# Side-chain replacements in a minibinder against a bacterial transcriptional regulator

The target was a bacterial transcriptional regulator: MPTSTRFAVAIHILTDIALHHGQAVRSEDIARSVNTNPTVVRRLLGALADAGLTYSQMGQGGGALLARPPEQISLLDIYRAVEDPLYFTLHRSKPNPKCYIGHNITPVLENEFLRITCVLETALAETTIADMANRVEDCAGFPFKPSNLGQQEAK

The starting minibinder was: DEYEEKYKGYIKIFEEIAEKTKNETVRRIANSEIRYLEFERRKGRLNDQVFIQAAVTLLNVLKLLKKEQ

Computed backbone of the complex, before any changes:
Amino acid sequence: MPTSTRFAVAIHILTDIALHHGQAVRSEDIARSVNTNPTVVRRLLGALADAGLTYSQMGQGGGALLARPPEQISLLDIYRAVEDPLYFTLHRSKPNPKCYIGHNITPVLENEFLRITCVLETALAETTIADMANRVEDCAGFPFKPSNLGQQEAK
Amino acid sequence: DEYEEKYKGYIKIFEEIAEKTKNETVRRIANSEIRYLEFERRKGRLNDQVFIQAAVTLLNVLKLLKKEQ
């Protein structure tokens, strides 16, 4: 996919849930924040749940919750949940083995893609959803306050 | 069956790295790989691409640990 929209929306979803501090968040509310169809959000929540990053509570006051503390969810975890496992792929057909360039290019590409992939993994692992939640609040200049629906007084 | 043996080998390696390392980023990478392998195994999706990723991640972790020396 050329846009990576799934990755950005997945981070948005998890950051939204994290800012609710243990209150279940409905997919409709997340979709309103993302400005997208709730069906798109539910599909991504499914992928996130399959990867063990979220789970759902049913019934009144239900919705999505984090399956792990936000400081234990890295962007690398999210990437692996919603994107392909390889960041870069080689040619669909083998290059021409009788061409000097075609014969020799594959190991050169493999080595460079390995280097770039390692840099990406390290960068993705360095940021957590807790970091993202903090940065959102820093950017806003004041803390997020969840709606009362999610805080139906833990009675 | 060959994939099951590879799975067990990579899990053991990454668990040892995660336990021994003092580098939080290395620990996060190792744990993320462990969870990824476990989920792919549960879904019956262990394949060559999964283990190519595991090998790449192991090389990354070893490179990061080497820089700490």

All structures and outcomes were computed rather than measured, with each effect judged by comparing predicted interfaces.

## Helix 3 and the target's Leu114 to Thr122 surface

The first variant put lysine in place of binder Leu59 and methionine in place of Leu64. Per the model, the pair probably impaired recognition relative to the parent, meaning the best design so far. Both helix 3 positions kept their target partners, Leu114 and Thr122 respectively, but binder Asn60 lost its hydrogen bond to target Glu121. A charged lysine may have suited the nonpolar Leu114 poorly, although neither replacement was tested alone. Both were discarded.

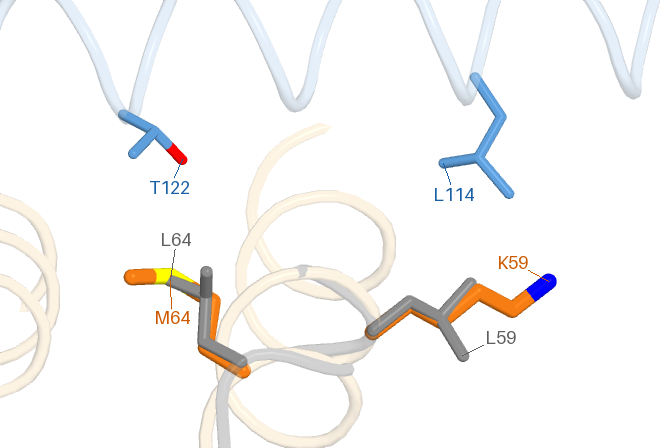
Lysine in place of Leu59 and methionine in place of Leu64 near target Leu114 and Thr122, with old side chains gray, new ones orange and target residues blue. In every panel, a dashed line is a polar contact in that particular model; the text goes by what most predictions agree on, which may be fewer bonds.

The variant with serine in place of Thr57, set against the parent, was a stronger predicted binder. Threonine had hydrogen-bonded to target Arg80 and Glu121 while pressing against the latter. Serine kept the hydrogen bonds without that packing, suggesting that the hydroxyl was useful between these charged residues and the extra methyl group was not. This variant became the parent.

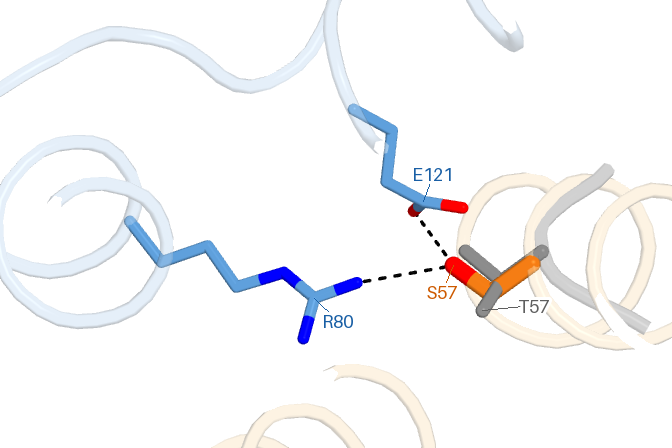
Serine in place of Thr57, with target Arg80 and Glu121.

## Helix 2 near target Arg68 and Ala51

Modeled next were tyrosines in place of Arg35 and Phe39, which appeared to leave binding unaffected. Tyr35 lay against target Arg68, as arginine had, but made no salt bridge to target Asp77. Relief of the repulsion between the arginines may have offset that loss. Tyr39 kept phenylalanine's contacts with target Asp50 and Ala51, though not Gly52. The parent was retained.

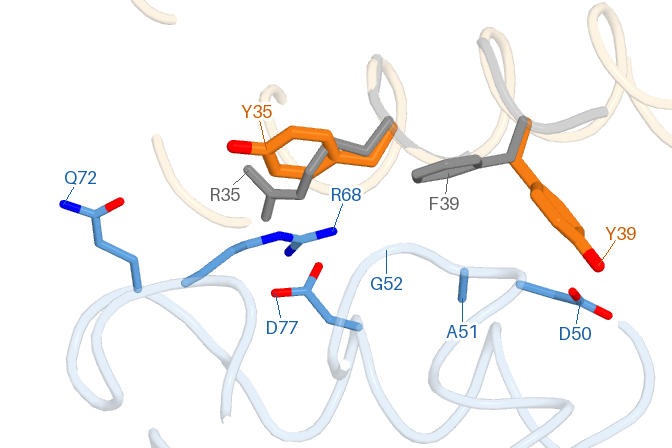
Tyrosines in place of Arg35 and Phe39, with target Asp50, Ala51, Gly52, Arg68 and Asp77.

## The middle of helix 3

Isoleucine in place of Val56 seemed to make no real difference to the prediction. Both side chains are branched and nonpolar, and both rested on target Leu114, so the extra carbon apparently added little. Valine stayed.

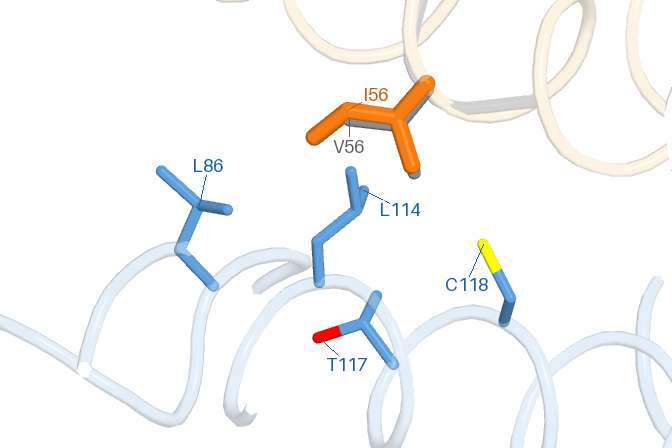
Isoleucine in place of Val56, with target Leu86, Leu114, Thr117 and Cys118.

For isoleucine in place of Val56 together with glutamine in place of Ser57, the prediction was, in short, far worse. The parent had engaged target Leu114, Arg80 and Glu121 through these positions, but the variant could not be placed reliably on the target, so its contacts were unknown. Because isoleucine alone had been tolerated, the likelier cause was glutamine, perhaps too long for the serine site. The pair was dropped.

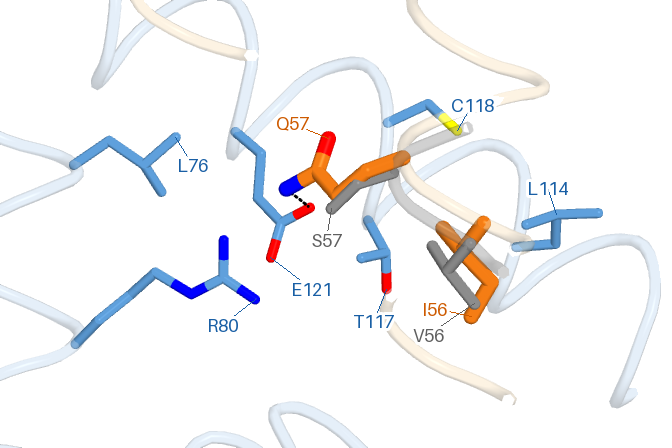
Isoleucine in place of Val56 and glutamine in place of Ser57, with target Arg80, Leu114 and Glu121.

## Opposite ends of helix 2

According to the model, valine in place of Thr25 and leucine in place of Phe39 probably enhanced recognition. Val25 touched target Glu126, as threonine had, while Leu39 stayed against target Asp50 and Ala51 but no longer reached Gly52. Exchanging a hydroxyl for a methyl group, or a ring for a smaller aliphatic chain, may have improved the fit, but the contacts did not explain the gain or single out either replacement. Both were carried forward.

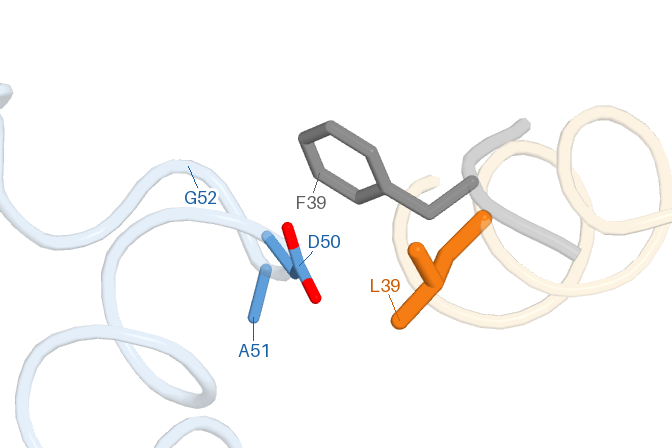
Leucine in place of Phe39, with target Asp50, Ala51 and Gly52.

## Helix 3 opposite target Arg80 and Glu121

With aspartate in place of Val56 and arginine in place of Ser57, the next variant was predicted to be a far weaker binder than the parent. Asp56 still met target Leu114, now setting a charge against hydrocarbon. Arg57 exchanged serine's hydrogen bonds for packing and a salt bridge to target Glu121, but brought its positive charge close to target Arg80.

Elsewhere, binder Ile29 lost its packing against target Glu121, as did binder Glu33 against Arg80, and binder Asn60 lost its hydrogen bond to the target Cys118 backbone. Added bulk and misplaced charge plausibly outweighed the new salt bridge. Neither replacement was kept.

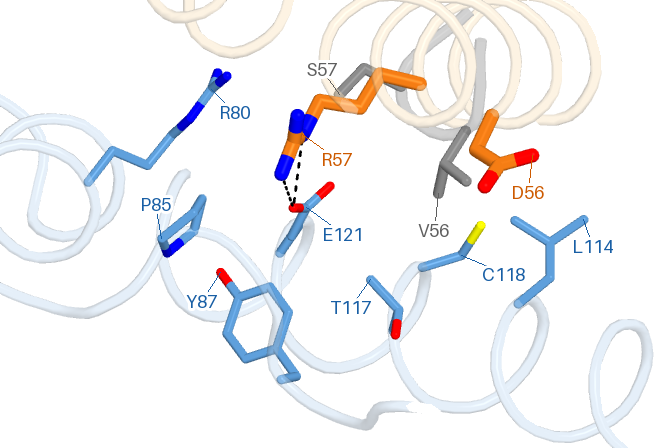
Aspartate in place of Val56 and arginine in place of Ser57, with target Arg80, Leu114 and Glu121.

## Helix 1

Lysine in place of Glu15, when modeled, appeared to leave binding unchanged. Neither residue made a lasting contact with the target, which probably explained why even a charge reversal was tolerated. Glutamate remained.

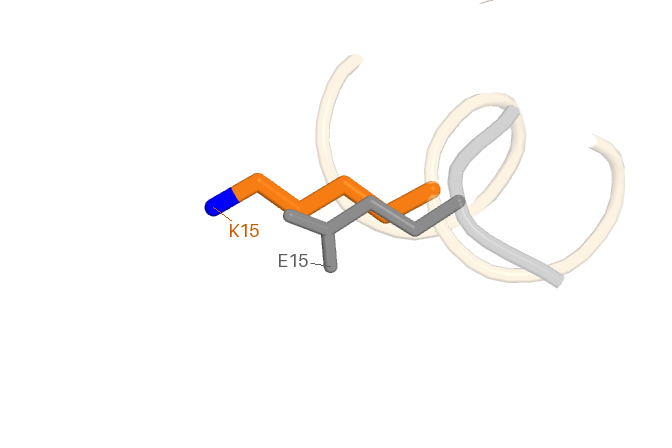
Lysine in place of Glu15, with no target residue close enough to draw.

## The contact faces of helices 2 and 3

Glutamine in place of Glu33, combined with isoleucine in place of Leu59, seemed to help predicted binding. Glutamate had formed a salt bridge with target Arg80, whereas glutamine only grazed it. Conversely, Leu59 had only brushed target Leu114 in this parent, and isoleucine settled against it. Binder Gln53 also gained contact with target Pro85, while binder Ser32 lost its backbone hydrogen bond to Arg80.

Better nonpolar packing may have outweighed the polar losses, although the separate contributions were unknown. This variant became the parent.

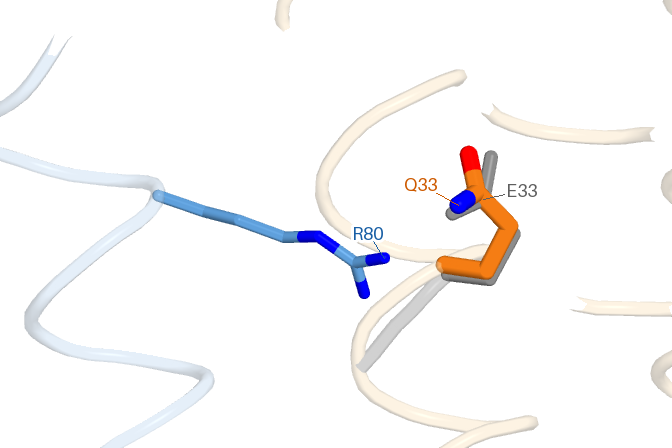
Glutamine in place of Glu33, with target Arg80.

In a word, the prediction for proline in place of Lys43 was worse. Lysine had lain against target Asp50 and formed a salt bridge with it, while proline made no persistent contact. Binder Leu39 also lost its packing against target Asp50 and Ala51, and binder Arg42 its hydrogen bond to the Asp50 backbone. Proline lacks the amide hydrogen needed for helical hydrogen bonding, so it may have distorted this end of helix 2. Lysine was retained.

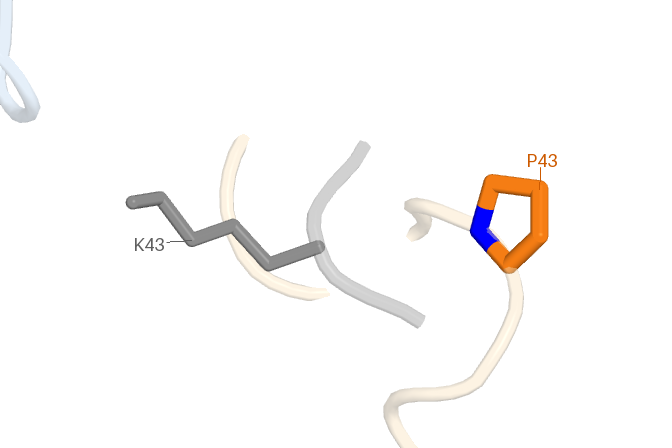
Proline in place of Lys43, with the old binder laid onto the new pose and no target residue near enough to draw.

## Helices 1 and 2 and the loop before helix 3

Per the model, lysine in place of Glu15, now tried on the newer parent, probably left recognition intact. As before, neither side chain engaged the target consistently, and the replacement was not adopted.

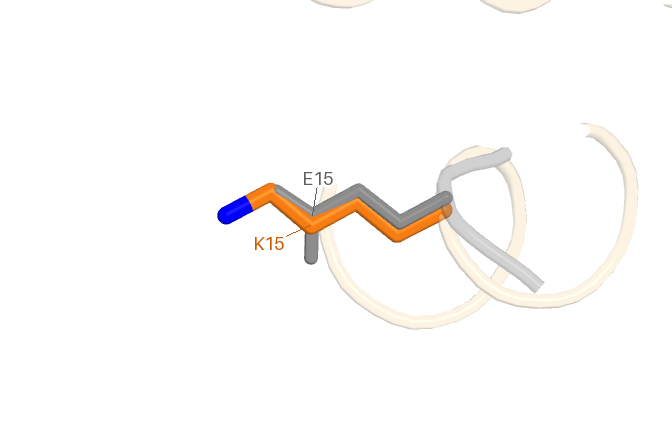
Lysine in place of Glu15, with no target residue within drawing range.

The variant with valine in place of Ile29 and isoleucine in place of Lys43 was a weaker predicted binder than the parent. Ile29 had spanned target Glu121 and Ala125, but the shorter valine reached only Glu121. Ile43 lost both the packing and the salt bridge that lysine had made with target Asp50. Either replacement, or both, could have been responsible, and the parent stood.

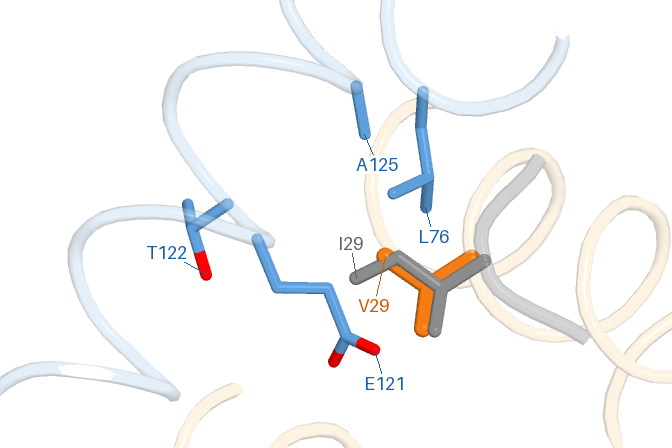
Valine in place of Ile29, with target Leu76, Glu121, Thr122 and Ala125.

The next model had lysine in place of Arg45, and binding appeared unaffected. This loop position had no stable target contact with either residue. The salt bridge from binder Lys43 to target Asp50 disappeared, suggesting that this bridge by itself was dispensable. Arginine stayed.

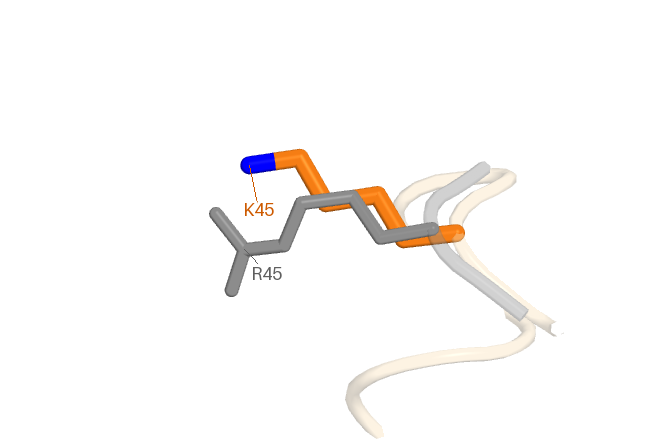
Lysine in place of Arg45, with no target residue close enough to show.

Combining lysine in place of Arg45 with isoleucine in place of Val56 seemed to do nothing to predicted binding. The loop residue still did not engage the target, and the binder's Lys43 salt bridge was again absent. Ile56 covered target Leu114 and Thr117 just as valine had, consistent with a site that accepted either. Neither replacement was carried forward.

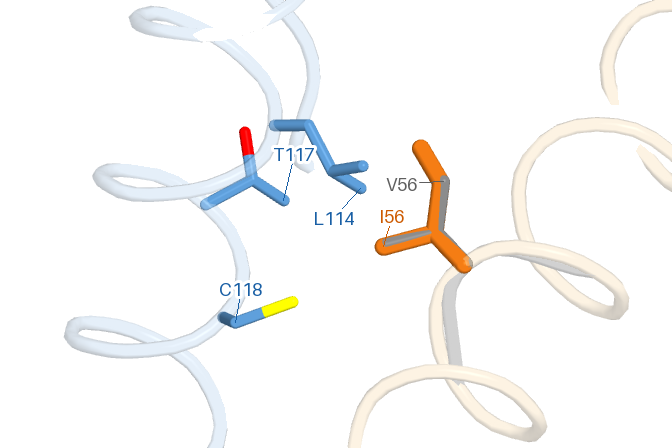
Isoleucine in place of Val56, with target Leu114, Thr117 and Cys118.

## Along helices 2 and 3

Tyrosine in place of Arg35 gave a prediction best summed up as neutral. Tyrosine preserved the packing against target Arg68, while both the repulsion from that residue and the salt bridge to target Asp77 vanished. These effects may have canceled. The parent was kept.

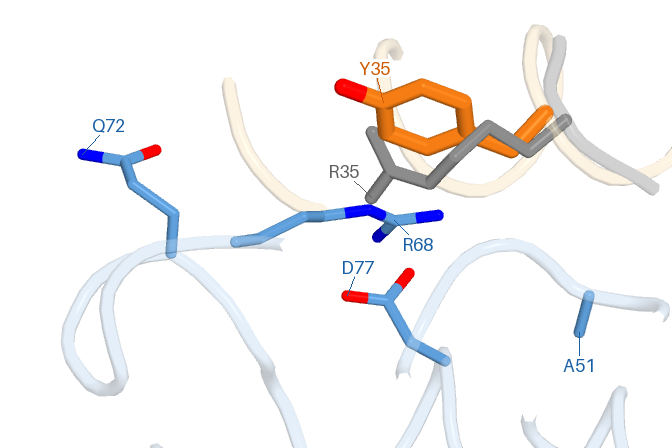
Tyrosine in place of Arg35, with target Ala51, Arg68, Gln72 and Asp77.

The model indicated that leucine in place of Ile52 probably left recognition intact. Neither isomer held a contact with the target from this helix 3 position, so moving the branch point presumably mattered little. Isoleucine remained.

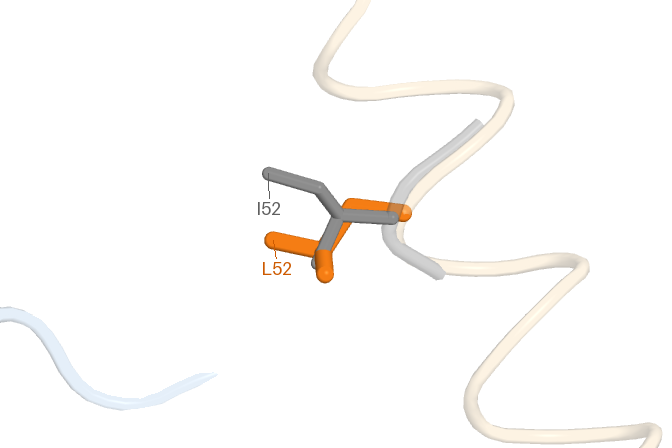
Leucine in place of Ile52, with no target residue near enough to draw.

Set against the parent, the variant with aspartate in place of Glu68 was an equivalent predicted binder. The replacement shortened a side chain at the end of helix 3 but conserved its charge, and neither form had a steady partner on the target. It was not adopted.

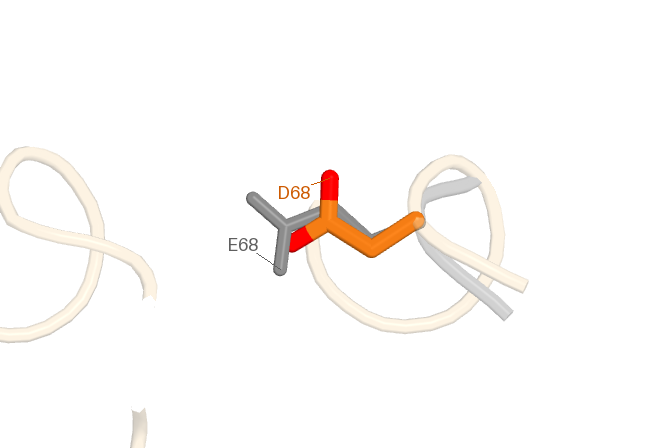
Aspartate in place of Glu68, with no target residue within drawing range.

When glycine in place of Arg35 was modeled, it appeared to leave binding about the same. The packing against target Arg68, the accompanying repulsion and the salt bridge to target Asp77 were all removed. Since both bulky tyrosine and minimal glycine were tolerated, this side chain probably contributed little on balance. The parent was retained.

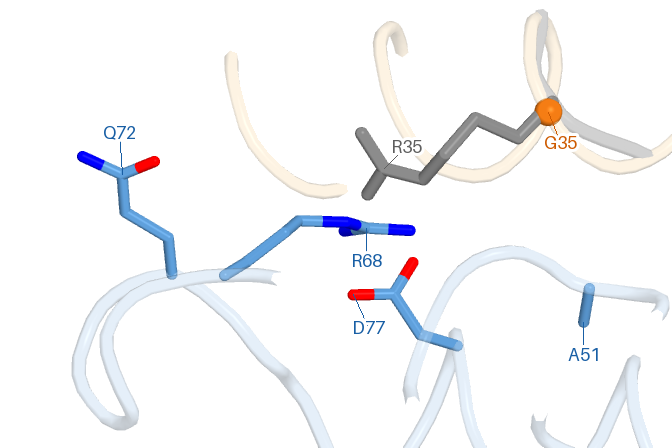
Glycine in place of Arg35, with target Ala51, Arg68, Gln72 and Asp77.

## The interface as a whole

The best design overall was: DEYEEKYKGYIKIFEEIAEKTKNEVVRRIANSQIRYLELERRKGRLNDQVFIQAAVSLINVLKLLKKEQ

It carried valine in place of Thr25, glutamine in place of Glu33, leucine in place of Phe39, serine in place of Thr57 and isoleucine in place of Leu59. Its interface was predicted with confidence, and it ranked far above the starting design.

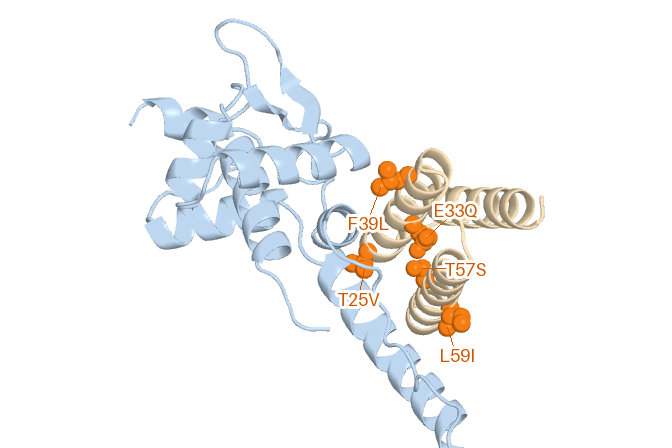
The final complex, with the target pale blue, the binder pale orange and side chains that differ from the start as orange spheres.

The predictions favored an interface carried by helices 2 and 3. On helix 3, the clearest preference was for serine at position 57, offering a small hydroxyl side chain to target Arg80 and Glu121. This was the only gain traced to a single replacement. Branched nonpolar residues suited target Leu114, with valine or isoleucine at binder position 56 and isoleucine at 59. Binder Asn60, never varied, hydrogen-bonded to target Cys118, Glu121 and Thr122, and binder Leu64 rested on Thr122.

On helix 2, the favored design set Val25 against target Glu126, Ile29 across target Glu121 and Ala125, and Leu39 and Lys43 beside target Asp50, with uncharged glutamine at position 33. Most of that evidence came from paired replacements. Binder Arg28, Ser32 and Arg42 supplied hydrogen bonds and Tyr36 lay against target Arg80, but their importance went untested.

The predictions argued against long side chains at binder position 57, charge at 56 or 59, proline at 43, and shortening Ile29 while making position 43 nonpolar, although only the proline was tested alone. The replacements tried at positions 15, 35, 45, 52 and 68 made little difference. Overall, the models appeared to favor close fit and intact helices more than any individual salt bridge.